# Binding an acidic, partly hydrophobic face of a carrier domain

This site poses a problem of mixed chemistry. Aspartates and glutamates lie beside exposed hydrophobic side chains, so a binder must exclude water from the nonpolar surface without leaving nearby carboxylates short of partners. The target is a carrier domain-containing protein from Pseudomonadota, possibly shown as just one domain, and the binder is a 126-residue nanobody.

Target sequence: MNENTVGTHTIDEIILIISEVLQLSDRVRQRMTAETQLLGAVPEFDSMAVVSVITALEEHYGFVIDDDEVEASTFETVGSLVDFVNGKLL

Starting nanobody: QVQLVESGGGLVQAGGSLRLSCAVSGRTSGIYRKGWFRQAPGKEREFVATINNATGFPLYADSVKGRFTISRDTAKNMVFLQMNSLKIEDTALYYCAVSTDSRFRYIFLPEAYAYWGQGTQVTVSS

Modelled complex:
């Protein structure tokens, strides 16, 4: 289990997962930061993308995400998604 | 058992609005989310909108995003669908459904919804 006290490895992993699921270009991927807005901002990050990304995270990290753990703020930015994932990994 | 009763459907001109209501009764423990699906003749049942019962987090099919709003009244065990800017393509039988599956990944799948209403017809005319 990677305890991500630095934060950098988890954000890079999540950016790669998002980019792979949504088939984003390398240029778009390289611009992504913790502040990058997702749901409602990135054209490819629609409601179906929410479920696809969650499924990919479950498969990559080996955890299960319950419906009541997910809030509107979870998908606001890359950083909010990273925080959510870090919470699951503890 | 859980019983769902939809109301509010009808005939409306394109560009118009309707508000659907669904009353949920019976043994409601274990319900994680409420949703709306629709089925046009000759087509498969299609996801429209879903709302987490506890958090109120709504998600929408792309075809209705920005036009439809799902909401719920937790105290009355009701879920609503406000439908604005209706199009001919929105014509369908609209079903209310509730899910007993706790896993987020299945929230768009009809198979995750254990109980269904009879449906209320929405017909959009030119």
């Amino acid at each position: 289990m990677n305890e991500n006290t630095v934060g950098t490895h988890t954000i890079d992993e999540i950016i790669l997962i998002i980019s792979e699921v949504l088939q984003l270009s390398d240029r778009v991927r390289q611009r992504m930061t913790a502040e990058t807005q997702l749901l409602g901002a990135v054209p490819e990050f629609d409601s179906m993308a929410v479920v696809s990304v969650i499924t990919a995270l479950e498969e990559h990290y080996g955890f299960v995400i319950d419906d009541d753990e997910v809030e509107a703020s979870t998908f606001e930015t890359v950083g909010s998604l990273v925080d959510f994932v870090n919470g699951k990994l503890l | 058992q859980v019983q769902l009763v939809e109301s509010g459907g009808g005939l409306v001109q394109a560009g118009g609005s309707l508000r659907l209501s669904c009353a949920v009764s019976g043994r409601t423990s274990g319900i994680y989310r409420k949703g709306w699906f629709r089925q046009a003749p000759g087509k498969e049942r299609e996801f429209v909108a879903t709302i987490n019962n506890a958090t109120g987090f709504p998600l929408y099919a792309d075809s209705v995003k920005g036009r439809f709003t799902i909401s719920r009244d937790t105290a009355k065990n009701m879920v609503f669908l406000q439908m604005n800017s209706l199009k001919i393509e929105d014509t369908a039988l609209y079903y209310c459904a509730v899910s007993t599956d706790s896993r987020f990944r299945y929230i768009f799948l009809p198979e995750a919804y254990a109980y269904w209403g009879q449906g209320t017809q929405v017909t959009v005319s030119s």

Residues are numbered sequentially along each chain, not by an antibody scheme. All structures and effects come from comparing computed models, and none is measured. Each mutant carries one edit and is compared with the current lead, the best design up to that point.

## CDR3, CDR1 and the target's carboxylates

The first edit is R103Y in CDR3, where the binder's Arg103 only grazes target Val64, Ile65, Asp66 and Asp67. Compared with the starting design, the mutant is predicted to lose a great deal of affinity. It has no reliably modelled position on the target, so its contacts cannot be read. Positive charge near the aspartates may matter even without a salt bridge, or tyrosine may disturb the loop.

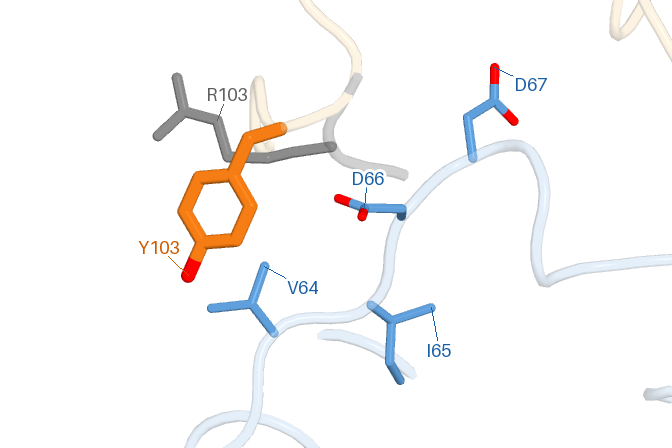
R103Y laid onto the starting pose beside target Val64, Ile65, Asp66 and Asp67, with the old side chain gray, the new one orange and the target blue. Dashes in these pictures mark polar contacts in a single prediction; the text goes by what most predictions agree on, which may be fewer bonds.

R105Q replaces a CDR3 arginine that forms salt bridges with target Glu58 and Glu59. The predicted effect on binding is unfavorable. Gln105 merely brushes target Thr55 and Glu58, while binder Ser102 loses its hydrogen bond to Asp66 and binder Phe104 its packing against Ile65. Glutamine is polar but neutral, and the lost charge pairing probably helps hold this loop in place.

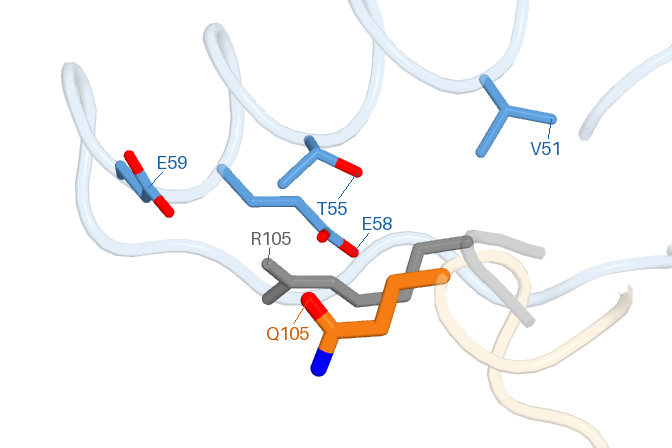
R105Q with target Val51, Thr55, Glu58 and Glu59.

In CDR1, R33G removes the side chain of Arg33, which makes a salt bridge with target Asp67. Modelled engagement with the target fades sharply, and no dependable binding pose emerges. The likely cause is that Asp67 loses its countercharge, although glycine may also loosen the backbone.

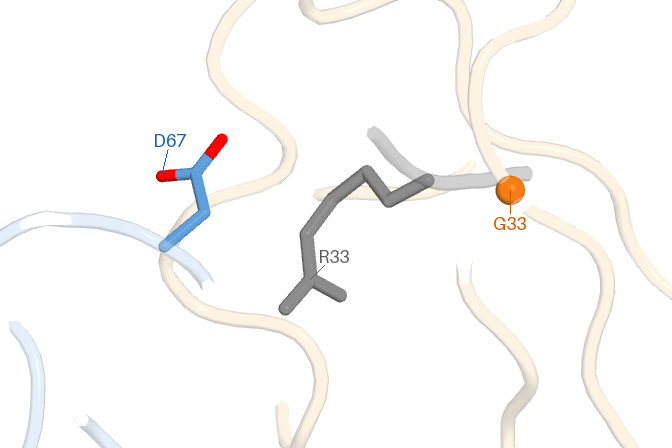
R33G with target Asp67.

S102K changes a CDR3 serine that hydrogen-bonds to target Asp66 and pairs its backbone with that of Asp67. Predicted affinity goes up, and this mutant becomes the current lead. Lys102 keeps the backbone bond and lies against Asp66, while binder Thr55 gains contact with target Glu71. No salt bridge appears here, so the benefit may come from packing and a general attraction to the acidic surface.

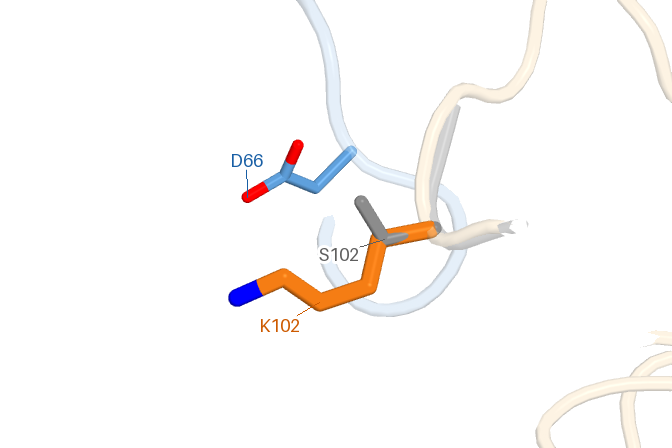
S102K with target Asp66.

## The Asp67 rim and the Met48 helix

N52R alters CDR2, where Asn52 hydrogen-bonds to both the side chain and the backbone of target Asp67. Against the current lead, it is predicted to reduce affinity greatly. Arg52 does pack and form a salt bridge with Asp67, and it bonds to the backbones of Asp67 and Val70. However, binder Phe57 comes away from target Leu39 and Val70, binder Thr55 leaves Glu71, and binder Asp62 presses against the like-charged Asp46. Arginine seems too bulky here, making its own contacts at its neighbors' expense.

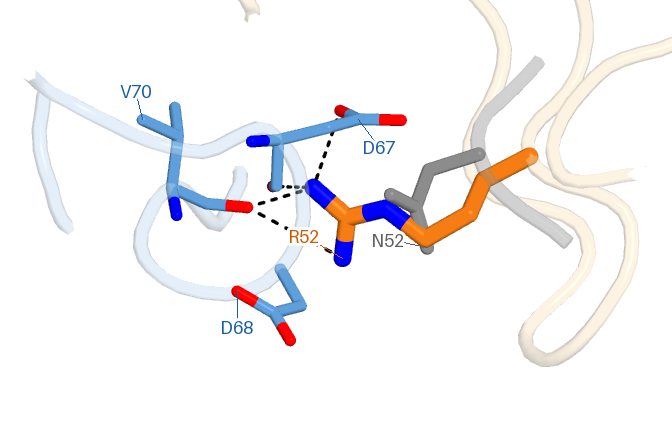
N52R with target Asp67, Asp68 and Val70.

F108L edits a CDR3 phenylalanine that rests on target Met48 and Val51 in the current lead. The computed effect on binding is favorable, and the edit is carried forward alongside S102K. Leu108 retains those partners and also reaches target Ser47, although binder Arg105 packs less against Glu58. A flexible aliphatic side chain may follow this helix surface better than a flat ring.

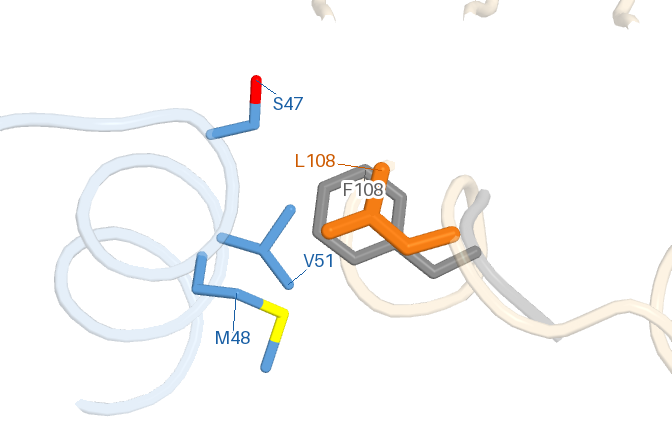
F108L with target Ser47, Met48 and Val51.

N52H puts histidine in place of the binder asparagine that hydrogen-bonds to target Asp67. Engagement is expected to weaken. His52 touches Asp67 without hydrogen-bonding to it, and binder Leu59 loses contact with target Val50. The ring probably takes up too much room to aim a donor at the carboxylate.

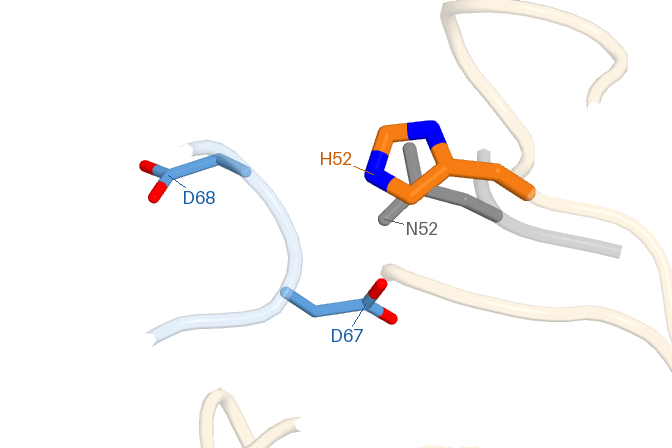
N52H with target Asp67 and Asp68.

L108S substitutes a small polar residue for the binder leucine covering target Ser47, Met48 and Val51. Predicted affinity drops steeply. Ser108 reaches only Met48, and the new packing of binder Phe47 on Met48 and binder Arg105 on Glu58 does not compensate. Serine presumably leaves too much of the hydrophobic helix face uncovered.

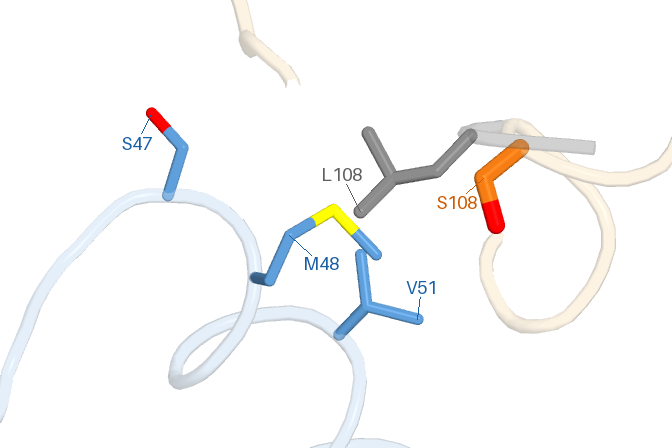
L108S with target Ser47, Met48 and Val51.

## The nonpolar patches and neighboring CDR1

F57V shrinks a CDR2 side chain that spreads across target Leu39, Val70, Glu71, Ala72 and Phe75. Relative to the current lead, the edit is predicted to lower affinity. Val57 keeps only Glu71 and Ala72. It is still hydrophobic, but apparently lacks the ring's reach toward the larger nonpolar residues of this patch.

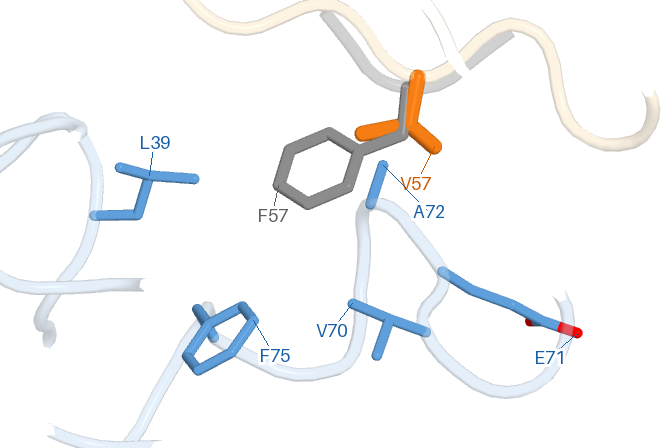
F57V with target Leu39, Val70, Glu71, Ala72 and Phe75.

L108V shortens the binder leucine that sits on target Ser47, Met48 and Val51. Its modelled effect on binding is unfavorable, though less so than that of serine. Val108 holds Met48 and Val51 but misses Ser47, and binder Asn52 loses its bond to the Asp67 backbone. Taken together, the variants suggest that position 108 needs both hydrophobicity and a fitting shape, with valine too short and phenylalanine somewhat bulky.

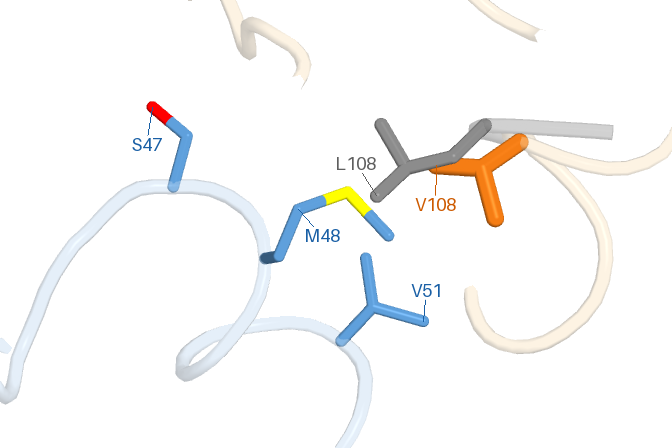
L108V with target Ser47, Met48 and Val51.

Y32V changes a CDR1 tyrosine that has only glancing contact with target Asp67. Engagement is predicted to stay about the same, and the current lead keeps Tyr32. Val32 is just as marginal a neighbor of Asp67, which suggests that the aromatic ring contributes little to the interface.

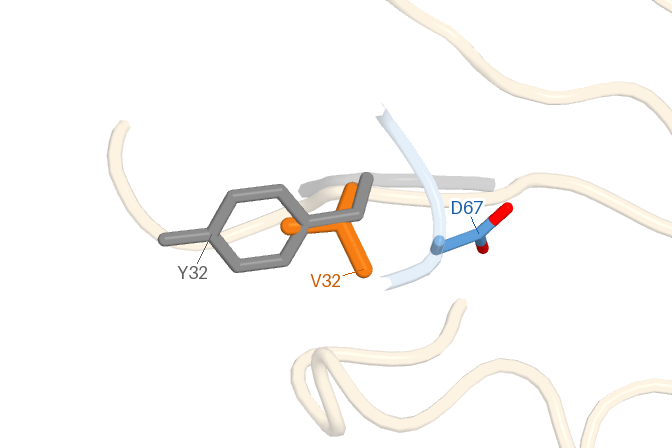
Y32V with target Asp67.

I107L swaps a CDR3 isoleucine, packed against target Val51, for its isomer. Computed affinity falls a long way. Leu107 still touches Val51, and packing even increases between binder Asn52 and Asp67 and between binder Arg105 and Glu58. These contacts do not explain the loss. One possibility is that isoleucine's branch near the backbone helps set the loop's shape.

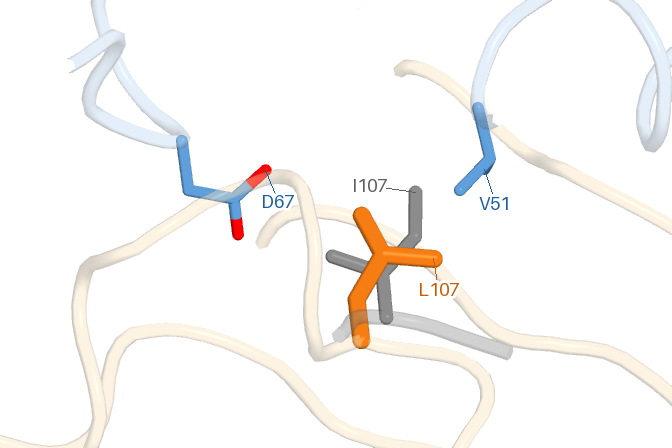
I107L with target Val51 and Asp67.

R33D reverses the charge of the binder arginine paired with target Asp67. Compared with the current lead, the mutant is predicted to bind far more weakly. Asp33 places one carboxylate near another. Binder Asn52 and Thr55 gain packing on Asp67 and Asp68 respectively, but binder Phe57 loses target Phe75 and binder Ile107 loses Val51. Repulsion probably contributes, yet the large loss with glycine suggests that removing the arginine is costly in itself.

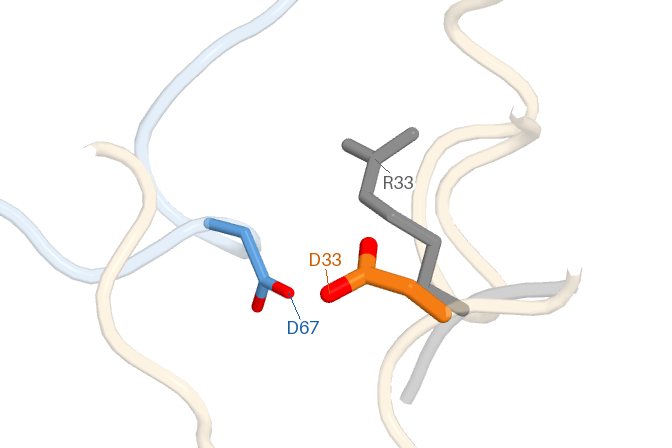
R33D with target Asp67.

## CDR2 along the Asp67 to Phe75 stretch

N52S trims the binder asparagine that bonds to the side chain and backbone of target Asp67. The predicted effect on binding is favorable, and this mutant takes over as the current lead. Ser52 keeps only the side-chain bond, but binder Ala54 and Thr55 now rest on target Asp68, and that threonine hydrogen-bonds to the Val70 backbone. Binder Phe104 gives up contact with Val51. A smaller donor plausibly lets CDR2 settle closer, consistent with the losses seen for arginine and histidine.

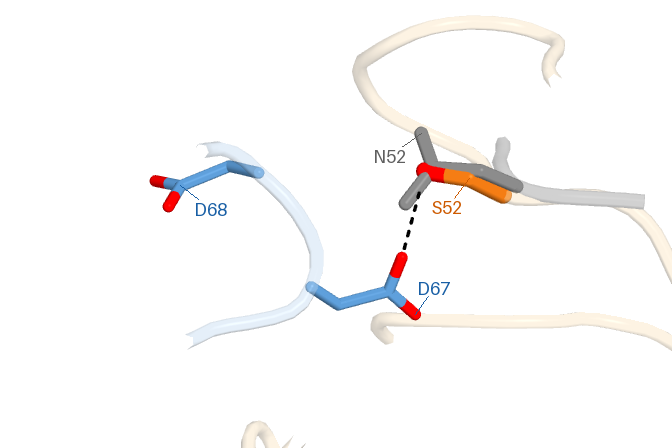
N52S with target Asp67 and Asp68.

S52L replaces that binder serine, and its hydrogen bond to target Asp67, with a nonpolar side chain. Modelled engagement declines. Leu52 packs against Asp67 and Val70, binder Thr55 gains packing on Val70, and binder Lys102 forms a salt bridge with Asp66, while binder Phe104 loses its packing on Asp67. Covering a carboxylate with a larger group that cannot hydrogen-bond likely costs more than the new contacts return.

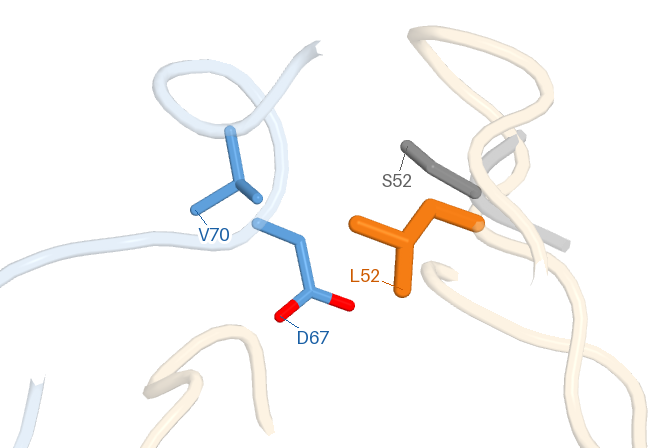
S52L with target Asp67 and Val70.

F57I exchanges the binder ring lying over target Leu39, Val70, Glu71, Ala72 and Phe75 for a branched aliphatic chain. Predicted affinity is sharply down. Like valine, Ile57 reaches only Glu71 and Ala72. Binder Thr55 loses its bond to the Val70 backbone and binder Leu59 leaves Val50, although binder Lys102 gains a salt bridge with Asp66. Both substitutions suggest that this patch needs the breadth of a ring.

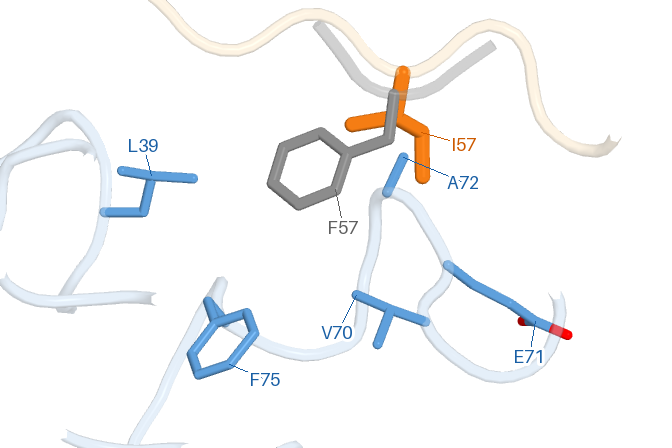
F57I with target Leu39, Val70, Glu71, Ala72 and Phe75.

## What this surface asks of a binder

The best design combines S102K, F108L and N52S. It is predicted to bind far better than the starting nanobody, and its interface is modelled with confidence.

Final nanobody: QVQLVESGGGLVQAGGSLRLSCAVSGRTSGIYRKGWFRQAPGKEREFVATISNATGFPLYADSVKGRFTISRDTAKNMVFLQMNSLKIEDTALYYCAVSTDKRFRYILLPEAYAYWGQGTQVTVSS

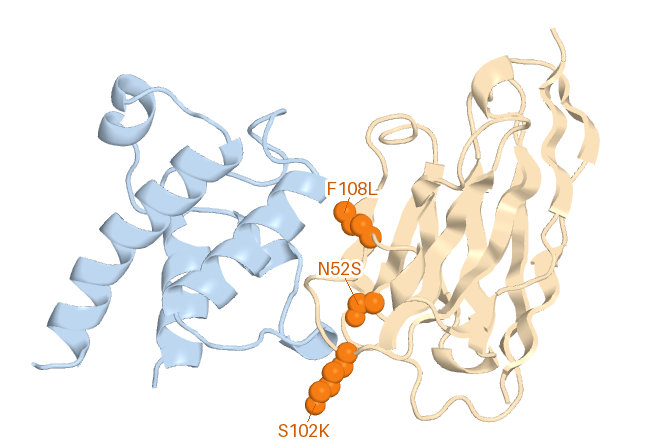
The final complex, with the target pale blue, the binder pale orange and side chains that differ from the start as orange spheres.

The predictions favor positive charge facing the target's carboxylates: binder Arg33 at Asp67, Arg105 at Glu58 and Glu59, Lys102 beside Asp66, and Arg103 nearby despite its slight contact. Binder position 52 is the exception, where a small hydrogen-bond donor such as serine serves Asp67 best.

On the nonpolar surface, they favor specific shapes: binder Phe57 across target Leu39, Val70 and Phe75, Ile107 on Val51, and Leu108 on Met48 and Val51. Binder Phe104 also packs broadly, over target Val50, Ile54, Ile65, Asp67 and Val70, and bonds to the Ile65 backbone, but no mutant tests it. Binder position 32 appears tolerant, at least of valine.

The models argue against removing or reversing the arginines' charge, adding bulk at binder position 52, using branched aliphatics at 57, and placing short or polar side chains at 108. Even an isomer swap at 107 is disfavored, so a chemically conservative edit still has to be checked for fit.